Tuning an antibody Fv against the E9imm peptide

The target is the E9imm peptide from Streptomyces, and the sequence used here may be one domain of it. The site combines an acidic helical stretch, a second helical stretch ending in tyrosines, and proline-containing loops on either side of the latter. The structures and outcomes below all come from a structural model, so they are plausible predictions that have not been checked by measurement.

Target sequence: MLDKSREELVRIVQQLIDARLPEEEEDRLMEELKASVLHPRVSDLIYYSNPPLTAEEVVNQALAYRPIGL

Starting Fv: VH: EVQLVQSGAEVKKPGASVKVSCKASGYTFTSSFLHWVRQAPGQGLEWIGGIYVGNGNTKYRQKFQGRVTMTADTSTSTVYMELSSLRSEDTAVYYCARLEYDLSEPGATPYFEVWGQGTLVTVSS VL: DVQVTQSPSSLSASVGDRVTITCRSSQSLLDSDGDNYLSWYLHKPGKAPQLLIYEVSNRASGVPDRFSGSGSGTDFTLTISSLQPEDFATYYCMQQLKMRGTFGQGTKVEIK

The two are predicted to dock like this:
Amino acid sequence: MLDKSREELVRIVQQLIDARLPEEEEDRLMEELKASVLHPRVSDLIYYSNPPLTAEEVVNQALAYRPIGL
Amino acid sequence: EVQLVQSGAEVKKPGASVKVSCKASGYTFTSSFLHWVRQAPGQGLEWIGGIYVGNGNTKYRQKFQGRVTMTADTSTSTVYMELSSLRSEDTAVYYCARLEYDLSEPGATPYFEVWGQGTLVTVSS
Amino acid sequence: DVQVTQSPSSLSASVGDRVTITCRSSQSLLDSDGDNYLSWYLHKPGKAPQLLIYEVSNRASGVPDRFSGSGSGTDFTLTISSLQPEDFATYYCMQQLKMRGTFGQGTKVEIK
Repeated sequence: MLDKSREELVRIVQQLIDARLPEEEEDRLMEELKASVLHPRVSDLIYYSNPPLTAEEVVNQALAYRPIGL
Repeated sequence: EVQLVQSGAEVKKPGASVKVSCKASGYTFTSSFLHWVRQAPGQGLEWIGGIYVGNGNTKYRQKFQGRVTMTADTSTSTVYMELSSLRSEDTAVYYCARLEYDLSEPGATPYFEVWGQGTLVTVSS
Repeated sequence: DVQVTQSPSSLSASVGDRVTITCRSSQSLLDSDGDNYLSWYLHKPGKAPQLLIYEVSNRASGVPDRFSGSGSGTDFTLTISSLQPEDFATYYCMQQLKMRGTFGQGTKVEIK
């Protein structure tokens, strides 16, 4: 897992929620986020949560995820 | 009982705007995602964008960014898609569809099961 | 930027024929949980698209047993085991791994 602070993760997620980036830049930022957390569906937390989550809520769930055996 | 009913056909000139409506019934409107898909003559289906009705958040295909606006009116259970600076290539049937996805359900992935009947928009001189 | 490509683009078949349509994605549609973000739709002129298959292989309500879906990763297949008169239509696969989903270009199934 990359050493990103909680603050950095929240900023990344907020940019993805805001959806103001070109698609290629958004994709690269999503891949950076996926590389930084263990949650297997972190992109769905952002795109498909109902009701939508805040950036802080997304990061909380992404960091709380525990794979089997850890 | 779940229904999406769209506004009627439109004829527009190049450079104008069109606003297509999609009225929902039979479910809790404010906790839904509604998406728009079009088909131009002789072409396949093309995703345009979507809106979360509860807060108005939108995501658009980049080619439509700057020309498309999606809004929701909770008092009438209606979503609108407005497309500006129309060109002949925008001639198409426009469909609204409700996103189906329960993130809490193991194995689930998203799909569109409920569709509006379609709205023909013709852009001609 | 996920591209999905169908094969063939069109085909001619007779009632009773077995029809196979493939969908190939430019990148894997699996997430880390092993679930694939792929669905199949039928579309006839003048009608709304109709969901056939969701989650790769699950038939939507009211879809007959002759329709089946399979595949994983980048390669997916829709099979119609015995073509019926109402099955002449255009078929689309769709990926939604990213919210900005992509349809295949379509496969037109015509009567021979």

Numbering is sequential along each chain and follows no antibody scheme. Each mutant is made from the baseline, meaning the best design so far, and a mutation is carried forward only if it improves on that design.

Light-chain Arg100Asn changes a CDR-L3 arginine that forms salt bridges with target Glu23 and Glu26. Built from the starting design, this mutant is predicted to be the weaker binder. The asparagine only grazes Glu23, and heavy-chain Arg61 loses its own salt bridge to that residue. A short, neutral side chain probably lacks both the reach and the charge for this acidic patch.

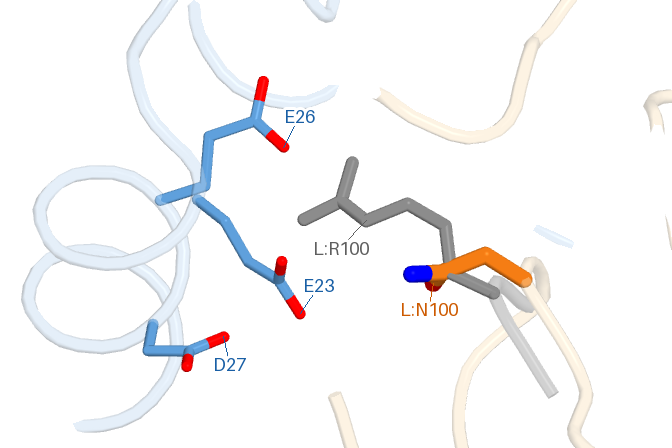
Light-chain Arg100Asn, with the old side chain in gray, the new one in orange, and target Glu23, Glu26 and Asp27 in blue. These views use one predicted model apiece and draw its polar contacts as dashes; a bond that most other predictions lack is treated as absent in the text.

Heavy-chain Phe33Gln replaces a CDR-H1 ring that rests against target Tyr48, Ser49 and Asn50. With it in place, the Fv is expected to roughly match the baseline. The glutamine hydrogen-bonds to the backbone of target Tyr47, and packing elsewhere shifts with both gains and losses. The polar contact may make up for the missing ring, but with no net benefit Phe33 stays.

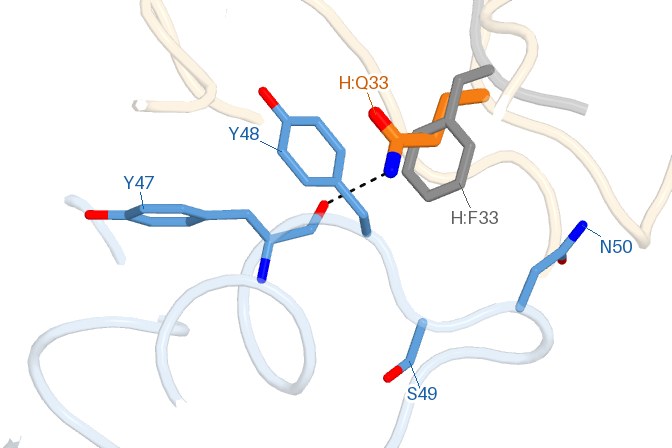
Heavy-chain Phe33Gln beside target Tyr47, Tyr48, Ser49 and Asn50.

Light-chain Tyr37Phe removes the hydroxyl from a CDR-L1 tyrosine that touches target Asp44 and hydrogen-bonds to it. The mutant is predicted to bind less strongly than the baseline. The phenylalanine makes only glancing contact with target Asp44 and Tyr48, while heavy-chain Phe33 and Leu103 lose some packing. The hydroxyl appears to matter as a donor to the aspartate, and it may also steady the surrounding interface.

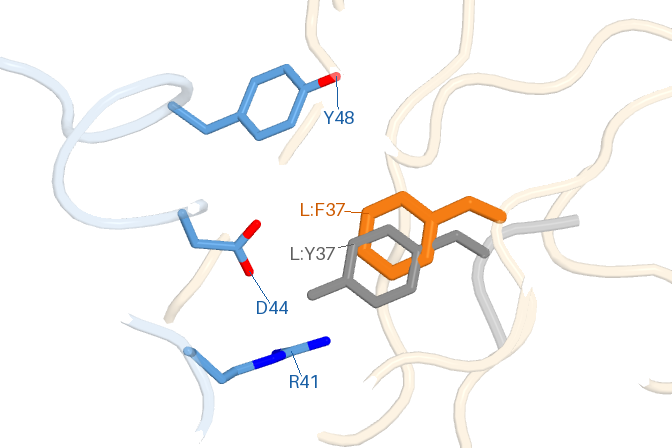
Light-chain Tyr37Phe with target Arg41, Asp44 and Tyr48.

Light-chain Tyr37Asn puts a small polar amide in place of that same partner of target Asp44. With this mutation present, the modelled hold on the target loosens sharply. No reliable bound arrangement emerges, so there are no new contacts to interpret. Asparagine can donate hydrogen bonds, but it is probably too short to stand in for tyrosine.

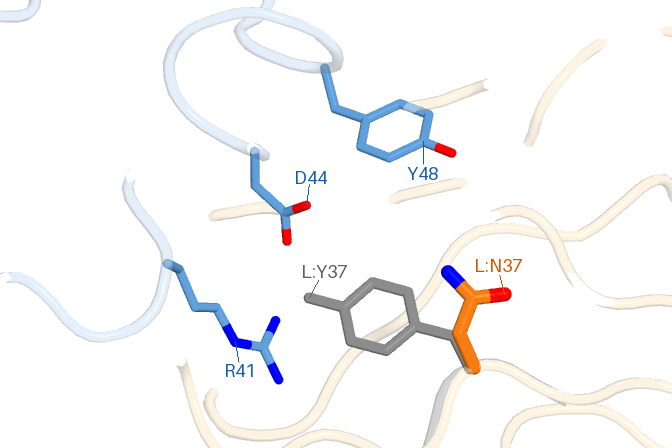
Light-chain Tyr37Asn laid onto the earlier design's pose, with target Arg41, Asp44 and Tyr48.

Light-chain Lys98Arg changes a CDR-L3 lysine that lies against target Asp27 and pairs with its charge. Of the two designs, the mutant is the better predicted binder, and it becomes the baseline. The arginine bridges to target Asp27 and Glu31 and leans on Met30 and Tyr47, although it comes near the positive Lys34. Light-chain Asp31 now pairs with that lysine, and heavy-chain Leu103 engages target Arg41. The broad guanidinium group probably spans the acidic helix face better than a lysine amine can.

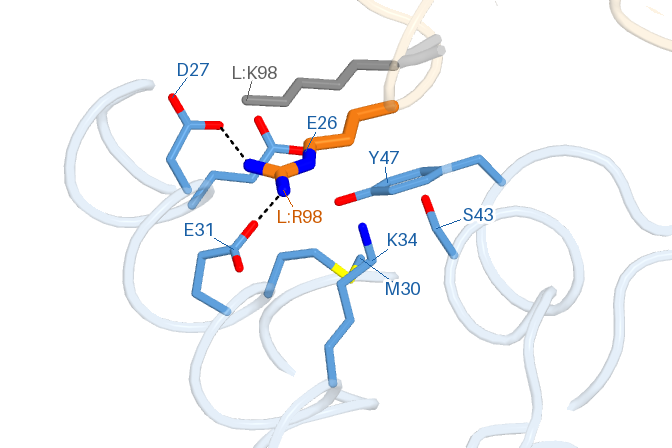
Light-chain Lys98Arg among target Asp27, Met30, Glu31, Lys34 and Tyr47.

Heavy-chain Gly54Tyr adds a ring at a CDR-H2 position with no consistent target contact. Made from the baseline that now carries light-chain Arg98, it is computed to be the weaker binder. The tyrosine does lie against target Pro51 and Pro52, while light-chain Arg100 loses its packing against target Glu26. These contacts do not clearly explain the result, though the loop may need the backbone freedom of glycine.

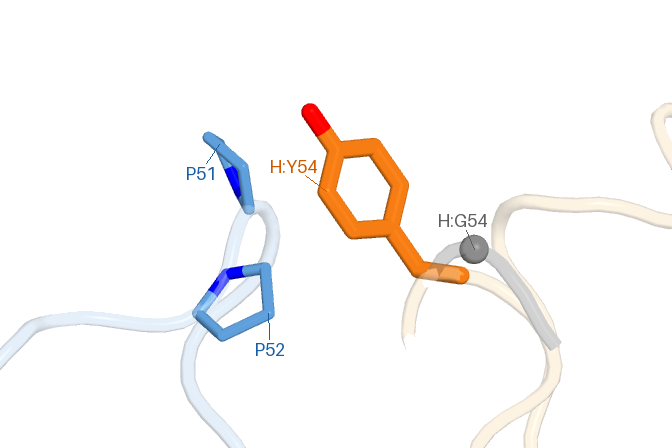
Heavy-chain Gly54Tyr next to target Pro51 and Pro52.

Light-chain Met99Tyr alters a CDR-L3 residue that sits against target Tyr47 and Tyr48 and hydrogen-bonds to Tyr48 through its backbone. With tyrosine in place, predicted binding about matches the baseline, so Met99 stays. The ring preserves those contacts, which suggests that either side chain can supply the nonpolar surface. Elsewhere, light-chain Asp31 gains a salt bridge to target Arg41 as heavy-chain Lys59 loses its bridge to target Glu26.

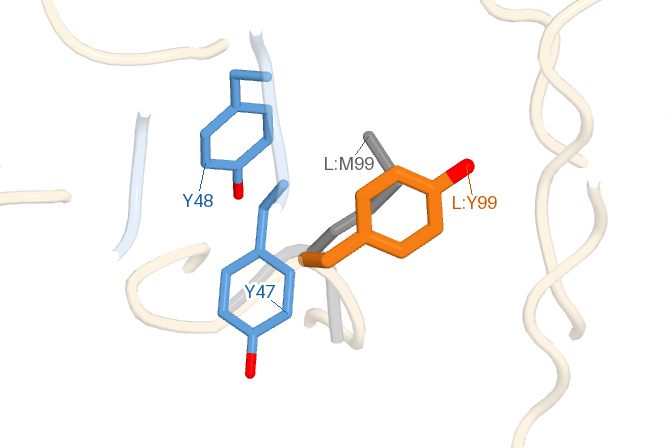
Light-chain Met99Tyr with target Tyr47 and Tyr48.

Heavy-chain Pro110Phe replaces a CDR-H3 proline that presses against target Tyr48. The mutant is predicted to bind far less strongly than the baseline. It cannot be placed on the target with confidence, so any explanation is tentative. A bulky ring may crowd Tyr48, and removing the proline may also change the shape of the loop.

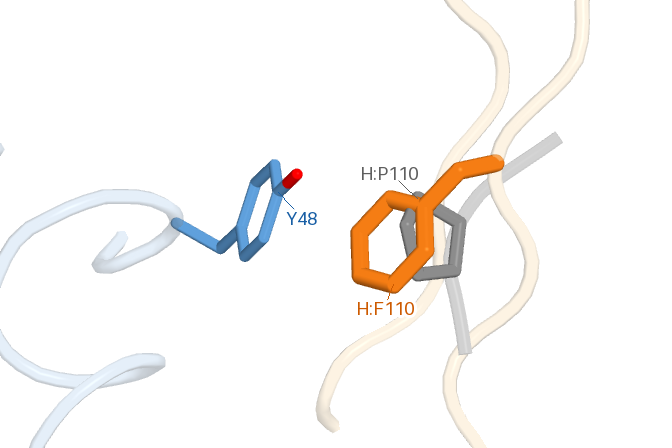
Heavy-chain Pro110Phe with target Tyr48.

Light-chain Met99Trp brings a fused ring system to the position touching target Tyr47 and Tyr48. With it present, the Fv's grip is expected to loosen. The tryptophan contacts target Ala19 and Tyr47 but leaves Tyr48, whose hydrogen bond passes to the backbone of light-chain Arg98. Heavy-chain Lys59 and Gln62 also lose polar contacts with the acidic helix. Since tyrosine is tolerated here, the likely problem is the greater size of the indole.

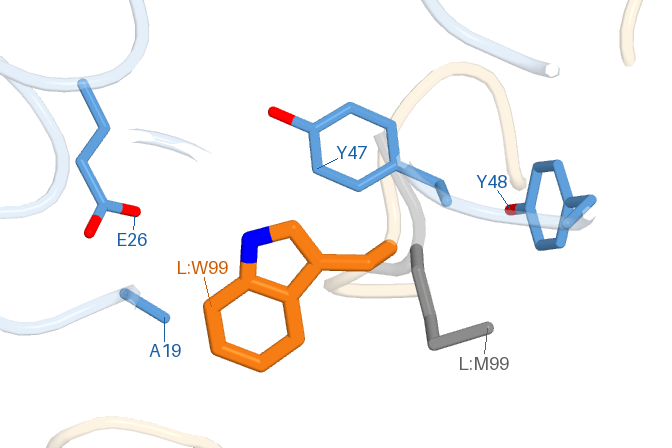
Light-chain Met99Trp with target Ala19, Glu26, Tyr47 and Tyr48.

Light-chain Tyr37Arg exchanges the tyrosine bonded to target Asp44 for a positive side chain. Between this mutant and the baseline, the prediction favors the baseline. The arginine forms a salt bridge with Asp44 but also sits close to target Arg41. Repulsion there, along with the loss of ring packing, probably outweighs the new ion pair.

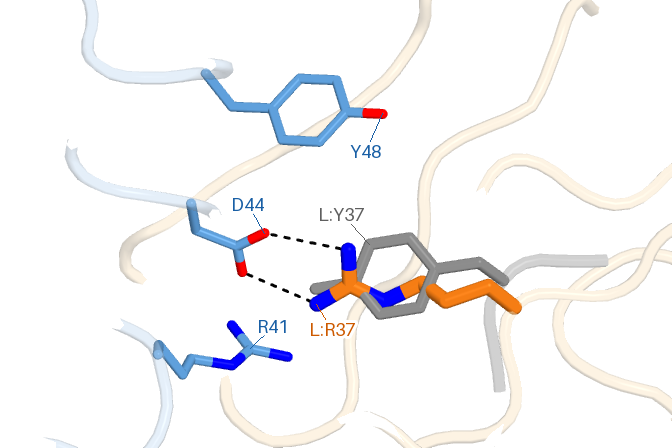
Light-chain Tyr37Arg near target Arg41, Asp44 and Tyr48.

Heavy-chain Tyr101Arg changes a CDR-H3 tyrosine that hydrogen-bonds to target Arg41 and Asp44 and rests on Asp44 and Tyr48. Set against the baseline, it is modelled as the weaker binder. The arginine pairs with Asp44 and still touches Tyr48, but it approaches Arg41, which loses its contacts with heavy-chain Leu103. It seems hard to bring a positive charge to this aspartate without also meeting its positive neighbor.

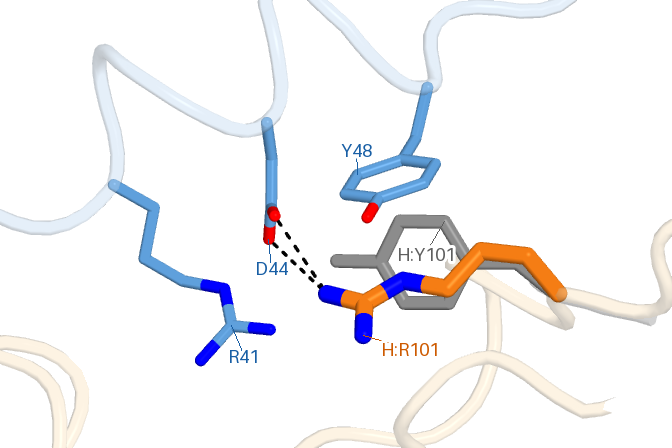
Heavy-chain Tyr101Arg near target Arg41, Asp44 and Tyr48.

Light-chain Tyr37Asn is now tested alongside light-chain Arg98, again replacing the tyrosine that bonds to target Asp44. With it in place, the Fv is predicted to underperform the baseline. The asparagine has no lasting contact with the target, and nearby light-chain Asp31 and Asp33 lose their bonds to target Lys34 and Pro40, respectively. This fits the idea that the tyrosine both reaches Asp44 and helps seat CDR-L1.

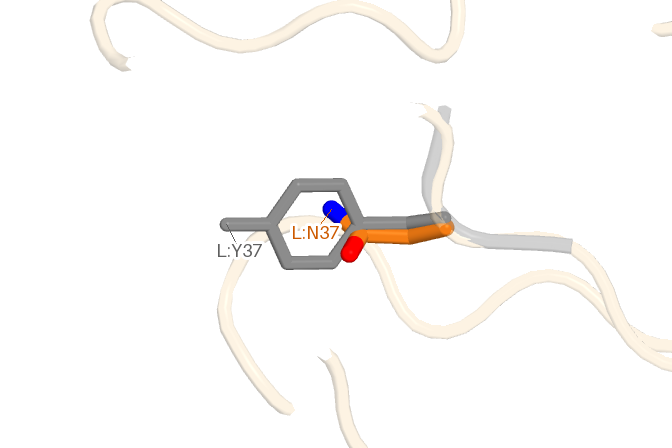
Light-chain Tyr37Asn, with the old binder laid onto the new pose and no target residue drawn.

Heavy-chain Pro110Ala trims the proline that contacts target Tyr48 to a methyl side chain. Computed binding is less strong than the baseline's. The alanine still touches Tyr48, but heavy-chain Phe33, Lys59 and Leu103 lose packing against target Tyr48, Tyr47 and Arg41, respectively. Since a larger and a smaller replacement both cost something, proline probably contributes by shaping the loop as well as by fitting the space.

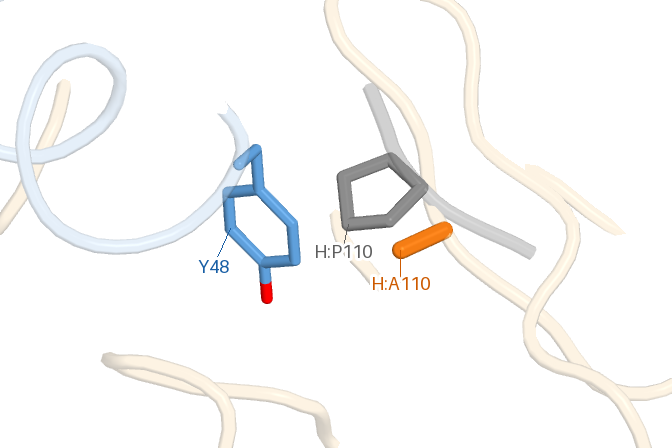
Heavy-chain Pro110Ala with target Tyr48.

Heavy-chain Tyr52His changes a CDR-H2 ring that hydrogen-bonds to target Asn50 and lies along Asn50 and Pro52. With histidine present, the predicted hold stays about the same, and Tyr52 is retained. The histidine keeps the bond to Asn50 and the contact with Pro52, which heavy-chain Asn55 now touches too. A smaller polar ring can apparently do much the same job.

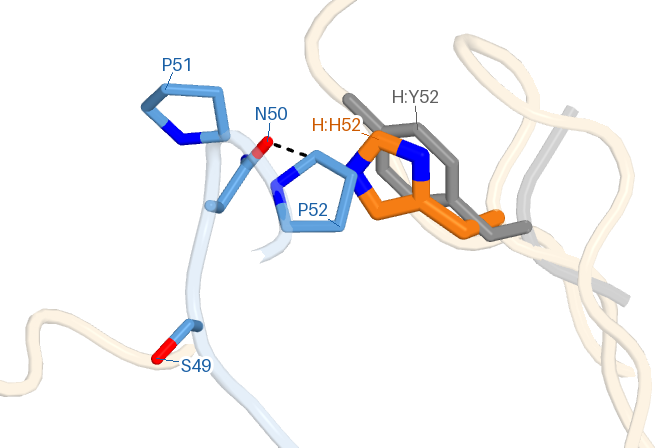
Heavy-chain Tyr52His beside target Ser49, Asn50, Pro51 and Pro52.

Heavy-chain Tyr101Phe takes the hydroxyl off the CDR-H3 ring that bonds to target Arg41 and Asp44. Neither the mutant nor the baseline is clearly the better predicted binder, so the baseline stands. The phenylalanine gives up those hydrogen bonds but still packs against target Asp44 and Tyr48. The ring seems to be the useful part here, whereas the same substitution at light-chain Tyr37 suggests a need for the hydroxyl.

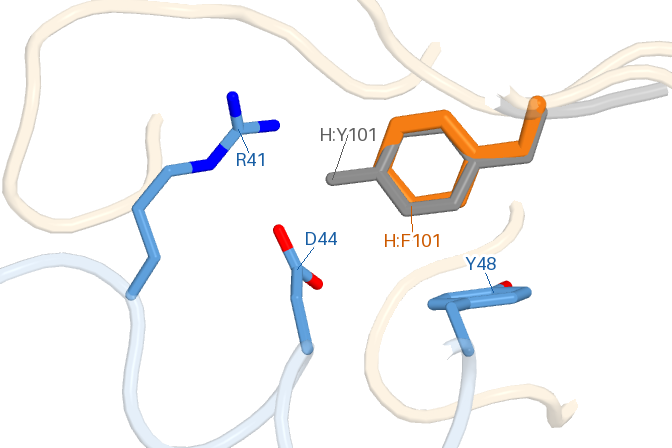
Heavy-chain Tyr101Phe with target Arg41, Asp44 and Tyr48.

Heavy-chain Asn57Arg lengthens a CDR-H2 residue that has no regular contact with the target. This mutant is predicted to be the stronger binder and becomes the baseline. The arginine lies against target Ile17 and Pro52 and hydrogen-bonds to the backbone of Leu53. Heavy-chain Tyr52 picks up target Pro51, although light-chain Arg100 loses its salt bridge to target Glu23. The new arginine forms no salt bridge, so the gain probably comes from its reach, packing and hydrogen bonding.

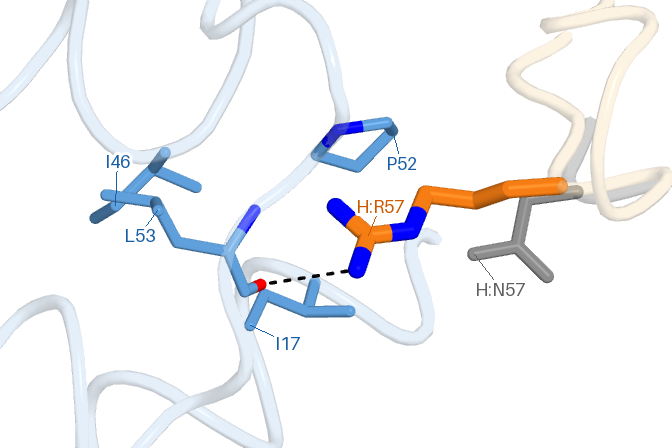
Heavy-chain Asn57Arg with target Ile17, Ile46, Pro52 and Leu53.

Light-chain Gln96Leu changes a CDR-L3 residue whose backbone hydrogen-bonds to target Tyr48. With leucine in place, the Fv is expected to perform about as well as the new baseline, so Gln96 stays. The bond survives, presumably because it does not depend on the side chain. Heavy-chain Arg61 and Gln62 lose polar contacts to target Glu23 at no evident cost.

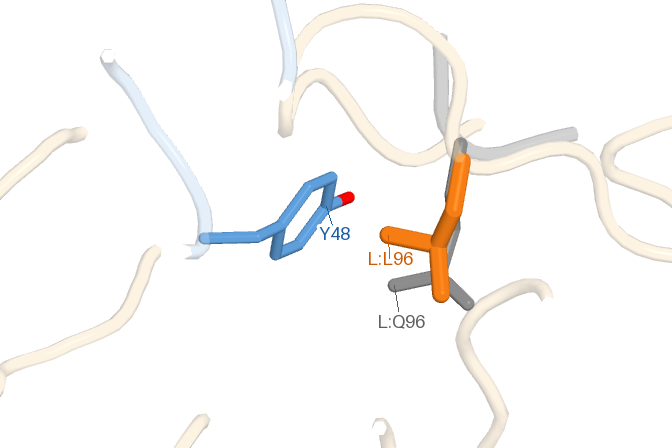
Light-chain Gln96Leu with target Tyr48.

Heavy-chain Tyr101Phe returns in the background containing heavy-chain Arg57, where the tyrosine hydrogen-bonds to target Asp44 and touches Asp44 and Tyr48. The mutant is predicted to bind about as strongly as the baseline and is not carried forward. The ring keeps its packing, while elsewhere the light chain gains some contacts and the heavy chain loses some. Once more, this hydroxyl looks dispensable.

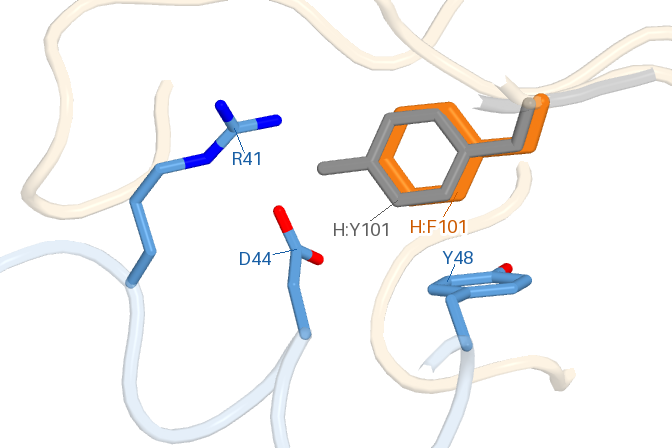
Heavy-chain Tyr101Phe alongside target Arg41, Asp44 and Tyr48.

The best design overall is light-chain Lys98Arg/heavy-chain Asn57Arg. It is predicted to bind far better than the starting Fv, and its interface is modelled with confidence.

Final Fv: VH: EVQLVQSGAEVKKPGASVKVSCKASGYTFTSSFLHWVRQAPGQGLEWIGGIYVGNGRTKYRQKFQGRVTMTADTSTSTVYMELSSLRSEDTAVYYCARLEYDLSEPGATPYFEVWGQGTLVTVSS VL: DVQVTQSPSSLSASVGDRVTITCRSSQSLLDSDGDNYLSWYLHKPGKAPQLLIYEVSNRASGVPDRFSGSGSGTDFTLTISSLQPEDFATYYCMQQLRMRGTFGQGTKVEIK

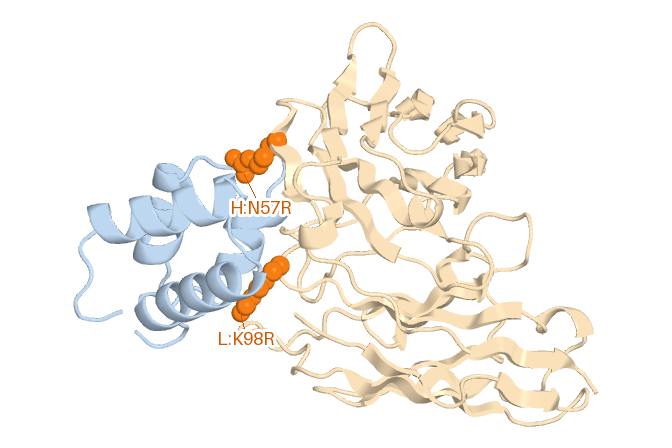
The whole final complex, with the target in pale blue, the binder in pale orange and the side chains that differ from the start as orange spheres.

For this target, the predictions favor long, positive side chains facing the acidic helix. Light-chain Arg98 and Arg100, supported by heavy-chain Lys59 and Arg61, cover target Glu23, Glu26, Asp27 and Glu31. Arginine is also favored at heavy-chain position 57, where it reaches target Ile17, Pro52 and the Leu53 backbone.

Around target Asp44 and Tyr48, the preference is for neutral side chains of a fitting shape: tyrosine with its hydroxyl at light-chain 37, tyrosine or phenylalanine at heavy-chain 101, proline at heavy-chain 110, and methionine or tyrosine at light-chain 99. There is some latitude at heavy-chain 33 and 52 and light-chain 96, which accept glutamine, histidine and leucine, respectively, without a predicted gain.

The predictions argue against pairing target Asp44 with an arginine that lands beside target Arg41, and against shortening light-chain Tyr37 or Arg100 to asparagine. They also disfavor replacing heavy-chain Pro110, and adding bulk as tryptophan at light-chain 99 or tyrosine at heavy-chain 54, even though those rings find new surface to touch.